Client: Which surface does this nanobody cover on its target, a LUD domain-containing protein from Neptuniibacter?

Target sequence: MEKLKRKLSLLNVPVYEIQEDSELTNVLYQHLDQLGEELVSAPLKLYFGTHNVDAATSDNQLNVIVFQTLLAVEESSILFVDKGVNDNINLLNVSHYSALIVQERNIVDSIEVALHRISSASGYYNNYMEIISPDSIPSNSIIIIKKD

Starting nanobody: QVQLVESGGGSVQAGGSLRLSCAASGNVSSLAAMGWFRQGPGKEREGVASIDLYLGTTYYTDSVKGRFTISQDNAKNTIYLQMNSLKPEDTAMYFCAGGGYVVVGRILAEDYDYWGRGTQVTVSS

Folding the sequences together gives this model.
């Protein structure tokens, strides 16, 4: 994961590491505080997954939409996110902020390995996938690596 | 859209235990949070426990911490409330609730869109 973190750092993409899912809200508060967001009088709302994009986008209150990635590529920092059967959602044009969770065990060395894993898993499913290059990650997004 | 059905209520003596279940059906993929609320006689409805369905993070009101445990079965779209060391003041109608987002640090009815009919819990002294 060192190459992945280094490339994201060079692109000014914030990266945080967690061990437990319960740490997620603390990391989000830490990040938003560094950006100068006022959290004292407004609650932080969390939306999850691709099916909540419209709700998060239309919400005028401070919110974060959280996605889990399927795979991340060590060499290139390319991310793969499962969209399910809905291909018309652009995950990078969501809400005020987004967080992409990358599980350490799902970091693979190369895009060839990533594509092999995907083709082996999706033989009977008609699922769409968002492929996010690191230079396409919006400034309002962060990466959260969940350690094994 | 989303239907919530509670079960497991009943009568028990103080010090006893009960386990509530809430099964979600319909457009369950839209849910991000589920939780339990209760309303005692002459009291306002209050949050008891909630769970973030995506990450499994749990939250509790202070009066039930250490006695109640919320959990989920991902395969069945069901949450549970294990209630131990029950007290007469736990007597209430218990409602299951579901919502499309999680609000960090609070369990308030205004943050939930879907509600069950409730199940009665009665704790005798």
């Amino acid at each position: 994961m060192e190459k992945l973190k280094r490339k994201l750092s060079l692109l000014n993409v914030p990266v945080y590491e967690i061990q437990e899912d319960s740490e997620l809200t603390n990391v989000l508060y830490q990040h938003l505080d560094q950006l100068g967001e006022e959290l004292v009088s407004a609650p932080l709302k969390l939306y999850f997954g691709t099916h909540n994009v419209d709700a998060a986008t239309s919400d005028n209150q401070l919110n974060v939409i959280v996605f889990q990635t399927l795979l991340a590529v060590e060499e290139s920092s390319i991310l793969f996110v499962d969209k399910g059967v809905n291909d018309n959602i652009n995950l990078l044009n969501v809400s005020h902020y987004s967080a992409l969770i990358v599980q350490e065990r799902n970091i693979v060395d190369s895009i060839e390995v990533a594509l092999h894993r995907i083709s082996s898993a999706s033989g009977y499913y008609n699922n769409y996938m968002e492929i996010i290059s690191p230079d396409s990650i919006p400034s309002n997004s962060i990466i959260i690596i969940k350690k094994d | 859209q989303v239907q919530l059905v509670e079960s497991g209520g009943g009568s028990v003596q103080a010090g006893g235990s009960l386990r509530l279940s809430c099964a979600a059906s319909g457009n369950v993929s839209s849910l991000a949070a589920m939780g339990w609320f209760r309303q005692g006689p002459g009291k306002e409805r209050e949050g008891v426990a909630s769970i973030d369905l995506y990450l499994g993070t749990t939250y509790y009101t202070d009066s039930v911490k250490g006695r109640f445990t919320i959990s989920q079965d991902n395969a069945k779209n069901t949450i549970y409330l294990q209630m131990n060391s029950l007290k007469p003041e736990d007597t209430a109608m218990y409602f299951c609730a579901g919502g499309g987002y999680v609000v960090v640090g609070r369990i308030l009815a205004e943050d939930y869109d879907y509600w069950g009919r409730g199940t009665q819990v009665t704790v005798s002294s």

Consultant: It covers the target strand from K45 to F48, the flanking loops and a nearby helix. The binder's CDR3 runs along that strand, with V102 and V104 making backbone hydrogen bonds to target L46 and L44. CDR2 gathers around target F48, and CDR1 reaches target H51. All structures and binding outcomes here are computed, not measured.

Numbering is sequential along each chain, with no antibody scheme. Each step is made from the template, the best design so far, and compared with it.

Client: Does the S29->R substitution tend to improve or spoil binding?

Consultant: It is predicted to do neither, so the template stays. In CDR1, arginine keeps serine's backbone hydrogen bond to target H51, a bond that needs no particular side chain, but stops packing against that histidine. Binder L55 also loses touch with target D21.

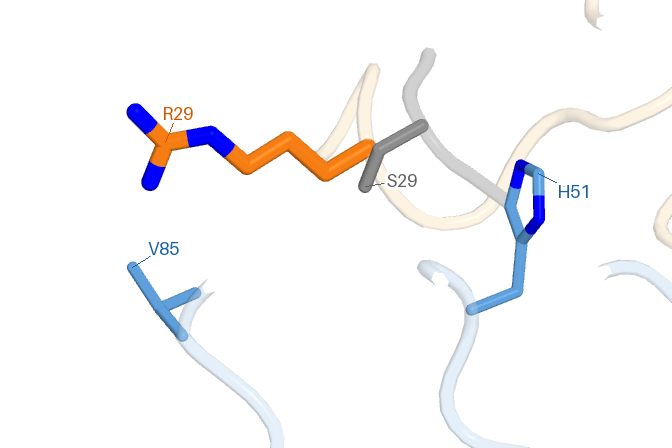
S29->R beside target H51 and V85, with the old side chain gray, the new one orange and target residues blue. Each close-up shows one of several predicted models, with close polar atoms joined by dashes; the text follows the consensus of the predictions, so the two can differ.

Client: Predict the consequence of Y101->L for target engagement.

Consultant: Probably far weaker engagement. This CDR3 tyrosine lies against target K45 and Y47, and with leucine there is no reliable model of the complex. A flat aromatic ring plausibly suits the lysine's carbon chain and the neighboring ring better than a branched side chain does.

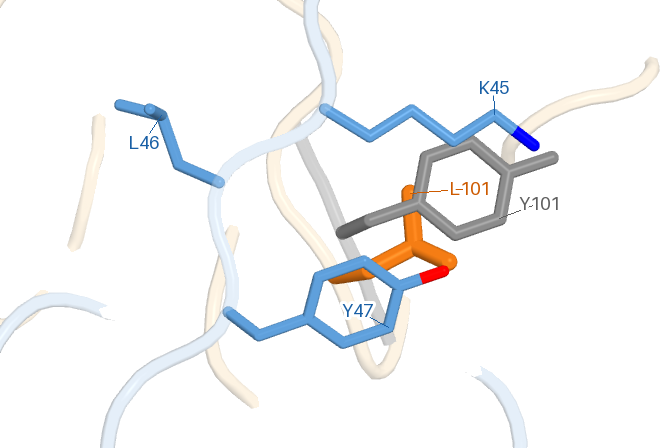
Y101->L beside target K45, L46 and Y47.

Client: Does S29->V/V103->I compromise binding relative to the template?

Consultant: Yes, predicted binding is weaker. Binder V29 keeps the backbone bond to target H51 but loses the packing, while binder L31 gains a backbone bond there. In CDR3, the longer I103 adds target K45 to the existing contact with P43. These contacts don't explain the decline, and neither substitution is kept.

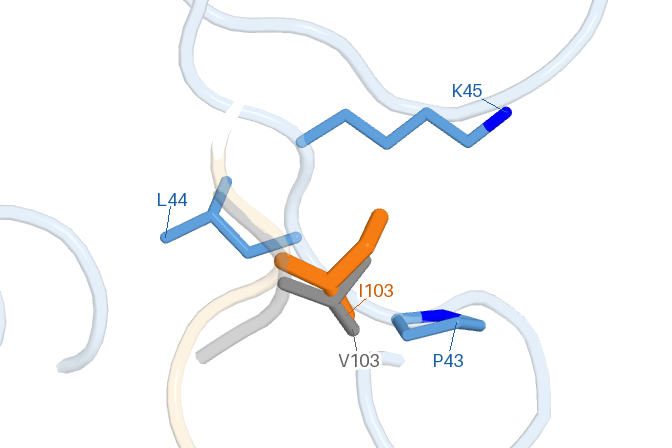
V103->I beside target P43, L44 and K45.

Client: Classify Y54->R/Y101->W as affinity-enhancing, affinity-reducing or neutral.

Consultant: Strongly affinity-reducing, by prediction. In the template, Y54 of CDR2 rests against target F48 and Q68 and hydrogen-bonds to the Q68 backbone, while binder Y101 covers target K45 and Y47. The variant cannot be placed with confidence. The new charge, the larger ring or both could be responsible.

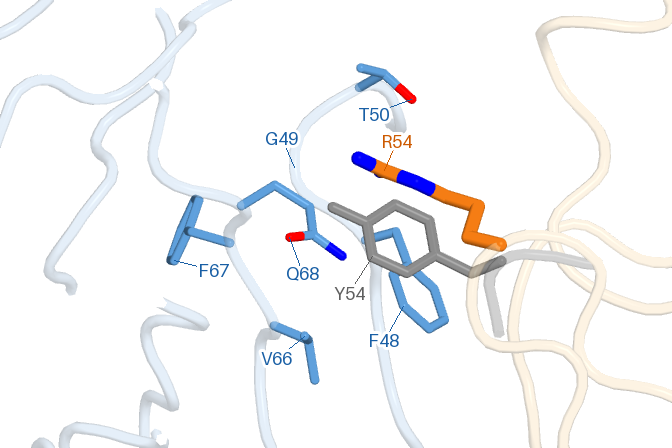
Y54->R with target residues including F48, T50 and Q68.

Client: Could you tell me whether V103->Q/R106->W tends to improve or spoil binding?

Consultant: It tends to spoil predicted binding badly. Both original CDR3 residues lean on target P43, and the variant has no dependable binding arrangement. Polar glutamine may suit the proline ring poorly, or tryptophan may crowd the loop, but the effects cannot be separated.

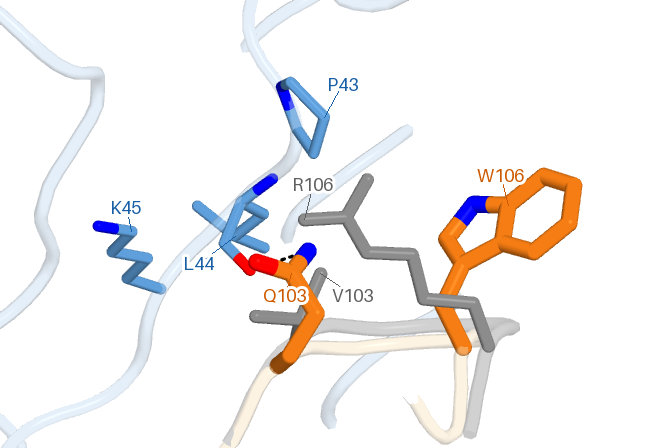
V103->Q/R106->W beside target P43, L44 and K45.

Client: What does L55->V/Y59->L/Y101->M mean for engagement?

Consultant: Probably much weaker engagement, with no trustworthy complex to inspect. In the template's CDR2, L55 nestles among target D21, L24 and F48, whereas binder Y59 only grazes target T25. Losing the ring at binder 101 might suffice, given the leucine result, though the other substitutions may contribute.

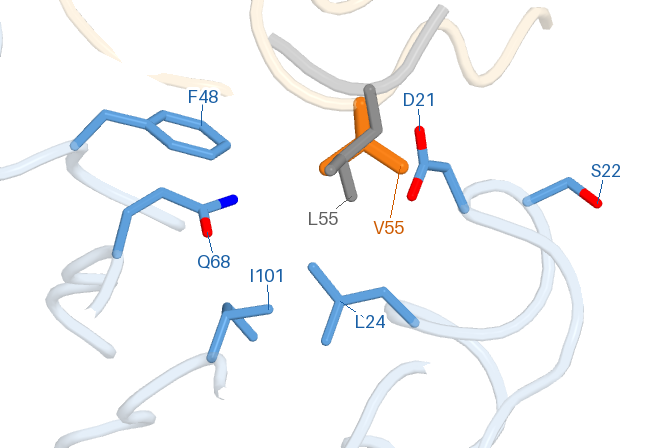
L55->V with target residues including D21, L24 and F48.

Client: Does D52->N/Y54->M/G100->P compromise binding?

Consultant: No, it is a predicted improvement and becomes the template. Binder 52 goes from packing against target F48 to merely brushing L46 and F48. Binder M54 keeps target F48 and trades tyrosine's Q68 contacts for H51. Binder P100 has no steady contact, where glycine skims target Y47 and N52, and binder T57 now meets target S22.

Removing a charge beside a hydrophobic ring, fitting a flexible methionine around it or stiffening CDR3 could each help, so the credit goes to the set.

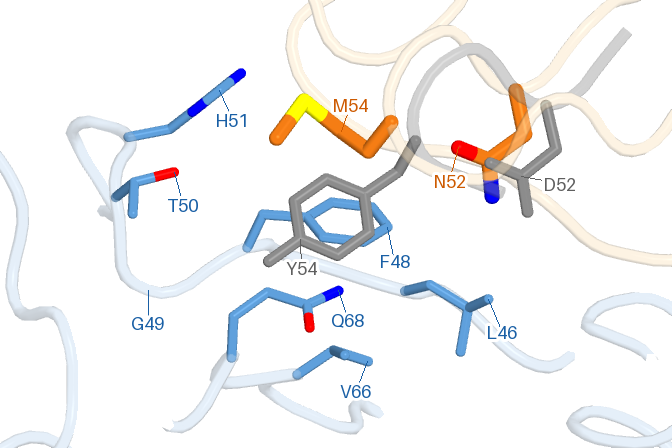
D52->N/Y54->M with target residues including L46, F48, H51 and Q68.

Client: How would you classify the effect of N52->G/Y101->L/R106->Q on affinity?

Consultant: Sharply affinity-reducing in the prediction. The template's N52 lightly touches target L46 and F48, its Y101 covers K45 and Y47, and its R106 meets P43. No credible pose emerges for the variant. Y101->L is damaging alone, so this says little about its companions.

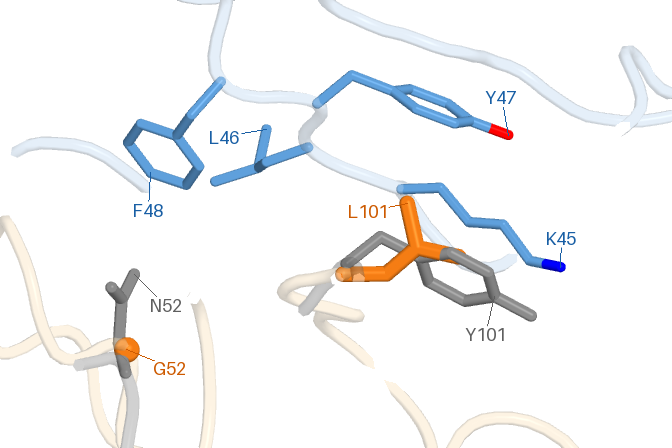
N52->G/Y101->L beside target K45, L46, Y47 and F48.

Client: Does S29->R/S30->N tend to improve or spoil binding?

Consultant: It tends to improve modelled binding, and both substitutions join the template. Binder 29 exchanges its backbone bond to target H51 for packing against target V85, presumably through arginine's long reach. Binder N30 brushes target N52 as well as the H51 that serine grazes. Since S29->R alone is neutral in the starting design, the gain may depend on N30 or on the changed template.

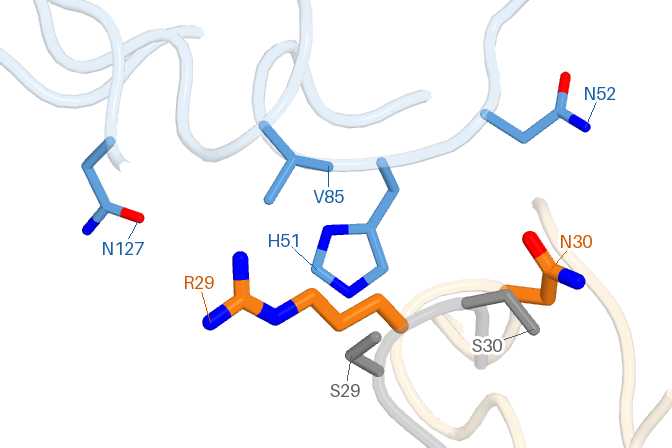
S29->R/S30->N beside target H51, N52, V85 and N127.

Client: Predict how T57->N affects engagement.

Consultant: Probably stronger engagement, and it is carried forward. In CDR2, threonine rests against D21 and S22 of the target helix. Asparagine gives up D21 but stays against S22 and hydrogen-bonds to its backbone, a natural role for an amide. Across the interface, target N52 gains a backbone-to-backbone bond with binder R29 and packing from binder P100, suggesting that the whole nanobody settles better.

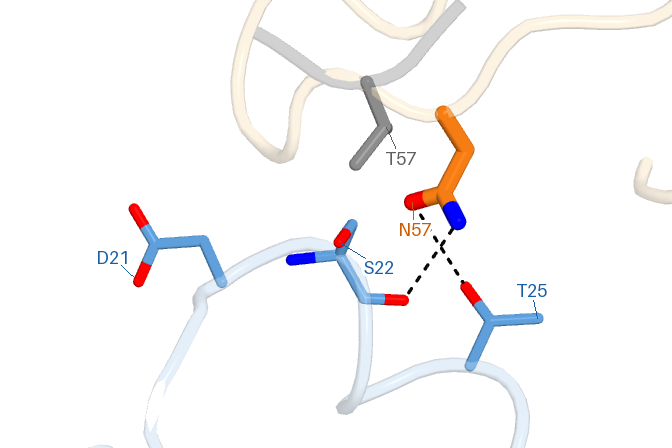
T57->N beside target D21, S22 and T25.

Client: Does L108->K compromise binding relative to this template?

Consultant: Yes, it is expected to bind more weakly. Neither residue at this CDR3 position steadily touches the target, yet binder R29, N30 and P100 all lose their contacts with target N52. The effect looks indirect, with leucine perhaps supporting the loop's shape in a way that charged lysine cannot.

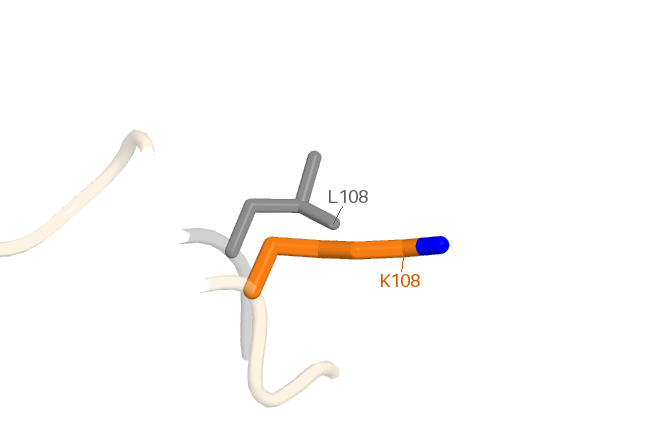
L108->K, with no target residue close enough to be drawn.

Client: Classify R106->S/A109->E as enhancing, reducing or neutral for affinity.

Consultant: Neutral, as predicted from the structures, so the template stands. The short serine loses arginine's contact with target P43, and binder 109, also in CDR3, has no steady contact either way. Binder P100 also slips off target N52. Those packing contacts seem dispensable, unless the glutamate compensates.

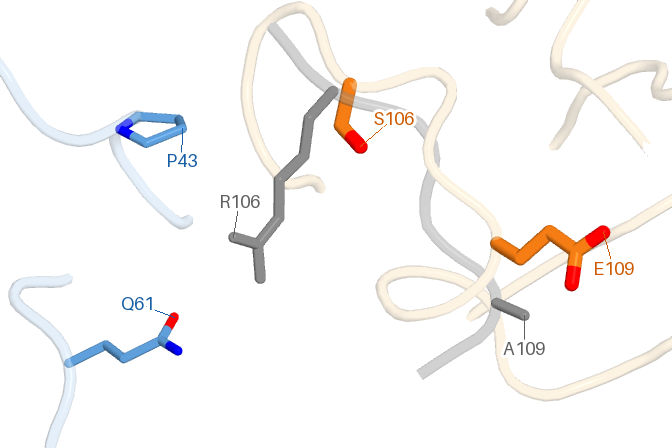
R106->S/A109->E with target P43 and Q61.

Client: I'd like to know whether L55->V on its own tends to improve or spoil binding.

Consultant: It tends to spoil computed binding severely. Valine still touches target D21 and L24 but loses F48 and the backbone bond with S22. Binder R29, N30 and P100 also let go of target N52. Being hydrophobic is apparently insufficient here, and leucine's extra length probably lets it bridge the helix and the strand.

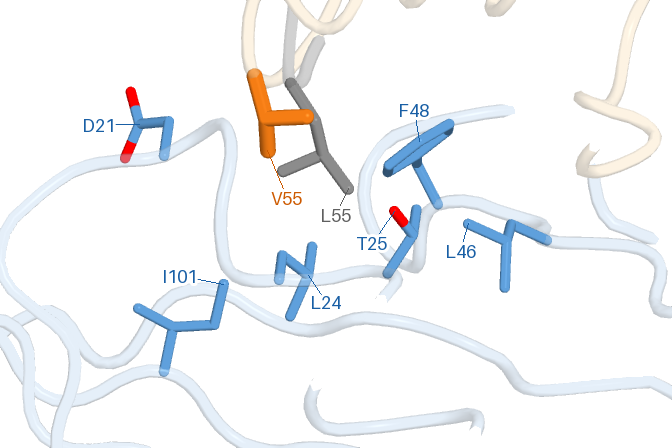
L55->V with target residues including D21, L24, L46 and F48.

Client: What consequence do you predict for N52->H/Y101->L?

Consultant: Probably far weaker engagement. No reliable pose shows what becomes of binder 52's light touch on target L46 and F48, or of binder 101's packing against K45 and Y47. Losing the tyrosine could again account for the result, which leaves histidine's own effect unknown.

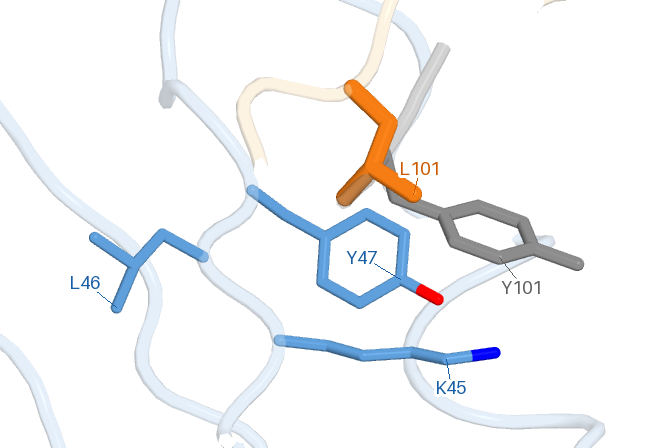
Y101->L with target K45, L46 and Y47.

Client: Is binding compromised by L55->S/Y101->K?

Consultant: Yes, heavily, according to the prediction, and the variant's placement is uncertain. Small, polar serine is unlikely to fill leucine's space among target D21, L24 and F48. Lysine would replace the tyrosine ring with a positive charge beside target K45. Either could be costly.

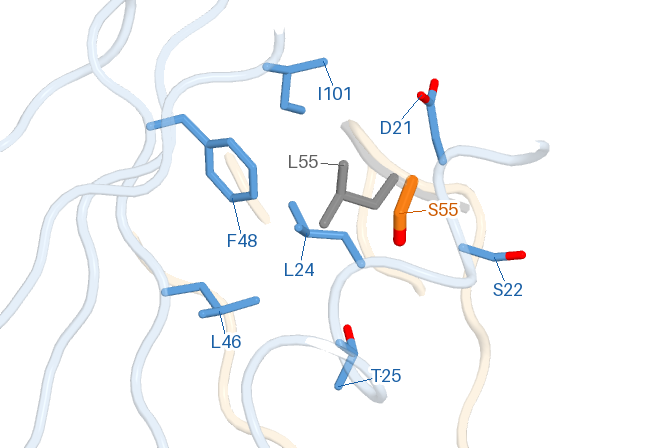
L55->S, laid onto the earlier design's pose, with target residues including D21, S22, L24 and F48.

Client: Which affinity class fits L55->H/N57->Y/R106->F?

Consultant: Predicted to be strongly affinity-reducing, with no convincing bound arrangement. In the template, L55 and N57 both hydrogen-bond to target S22, and R106 meets target P43. Histidine brings polarity near target L24 and F48, while tyrosine replaces a compact amide with a bulky ring. Those are plausible causes, but no single substitution is isolated.

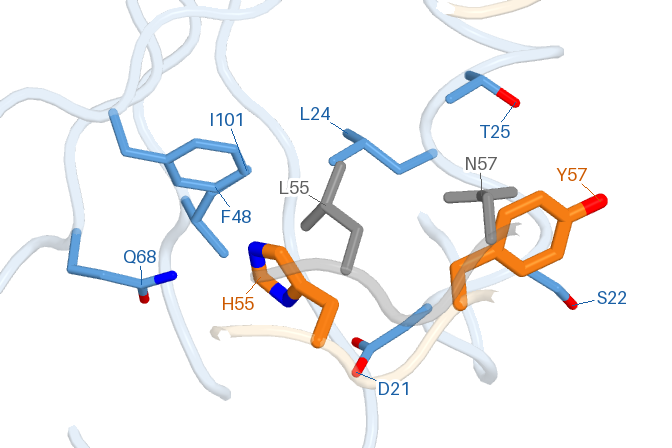
L55->H/N57->Y with target residues including D21, S22, L24 and F48.

Client: Would M54->F/V104->W tend to improve or spoil binding?

Consultant: It is expected to spoil it greatly. In CDR3, W104 still meets target T25 and Y29 but loses valine's packing against target L44 and L46 and the backbone bond to L44. Binder F54 keeps target F48 and swaps H51 for Q68. CDR1 loses target N52 and V85, although binder R29 bonds to H51 again and binder N52 and V102 gain target F48. Tryptophan may be too large to sit between helix and strand, but phenylalanine could share the blame.

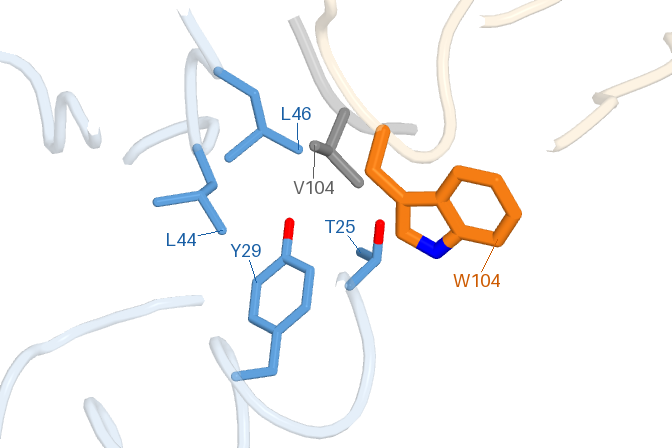
V104->W beside target T25, Y29, L44 and L46.

Client: Predict the consequence of R29->S/N57->T/P100->E.

Consultant: Probably much weaker engagement. Binder S29 returns to target H51, giving up N52 and V85. Binder T57 touches target S22 without the hydrogen bond, and binder E100 only grazes target N52, where proline packs. Binder N30, A32 and V103 also lose target N52, F48 and P43, respectively. Undoing the favorable T57->N likely contributes, and the other two may loosen the grip around target N52.

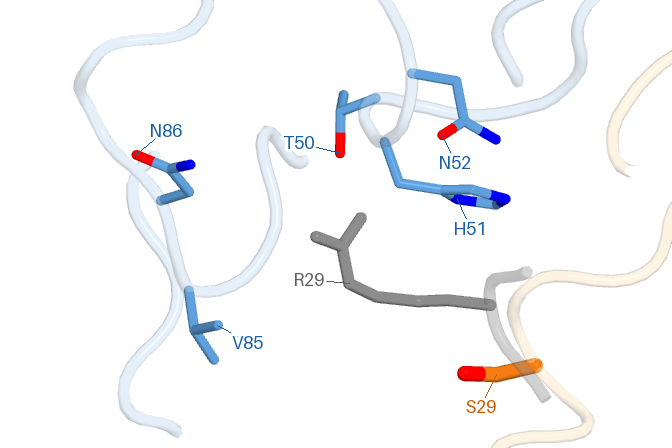
R29->S with target residues including H51, N52 and V85.

Client: Which design comes out best overall?

Consultant: The template carrying S29->R/S30->N/D52->N/Y54->M/T57->N/G100->P. Its predicted binding is far better than the starting design's, and its interface is modelled with confidence.

Final nanobody: QVQLVESGGGSVQAGGSLRLSCAASGNVRNLAAMGWFRQGPGKEREGVASINLMLGNTYYTDSVKGRFTISQDNAKNTIYLQMNSLKPEDTAMYFCAGGPYVVVGRILAEDYDYWGRGTQVTVSS

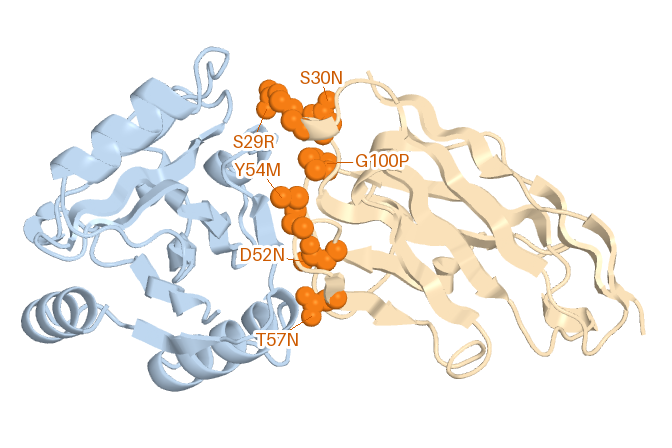
The whole final complex, with the target pale blue, the binder pale orange and side chains that differ from the start as orange spheres.

Client: What does this target want from a binder?

Consultant: The predictions favor a CDR3 that pairs its backbone with target L44 and L46, with tyrosine at binder 101 against target K45 and Y47, and probably a compact valine at 104. In CDR2 they favor leucine at 55 to span target L24 and F48, and asparagine at 57 to bond with the backbone of target S22.

They also favor binder R29, N30 and P100 around target N52, and binder M54 with an uncharged residue at 52 near target F48, although those gains come only in groups. Binder 106 appears able to give up its contact.

They argue against replacing binder Y101, shortening L55, or putting lysine at 108, even though that position lies off the interface. Less directly, they discourage polar residues at binder 55 and great bulk at 104.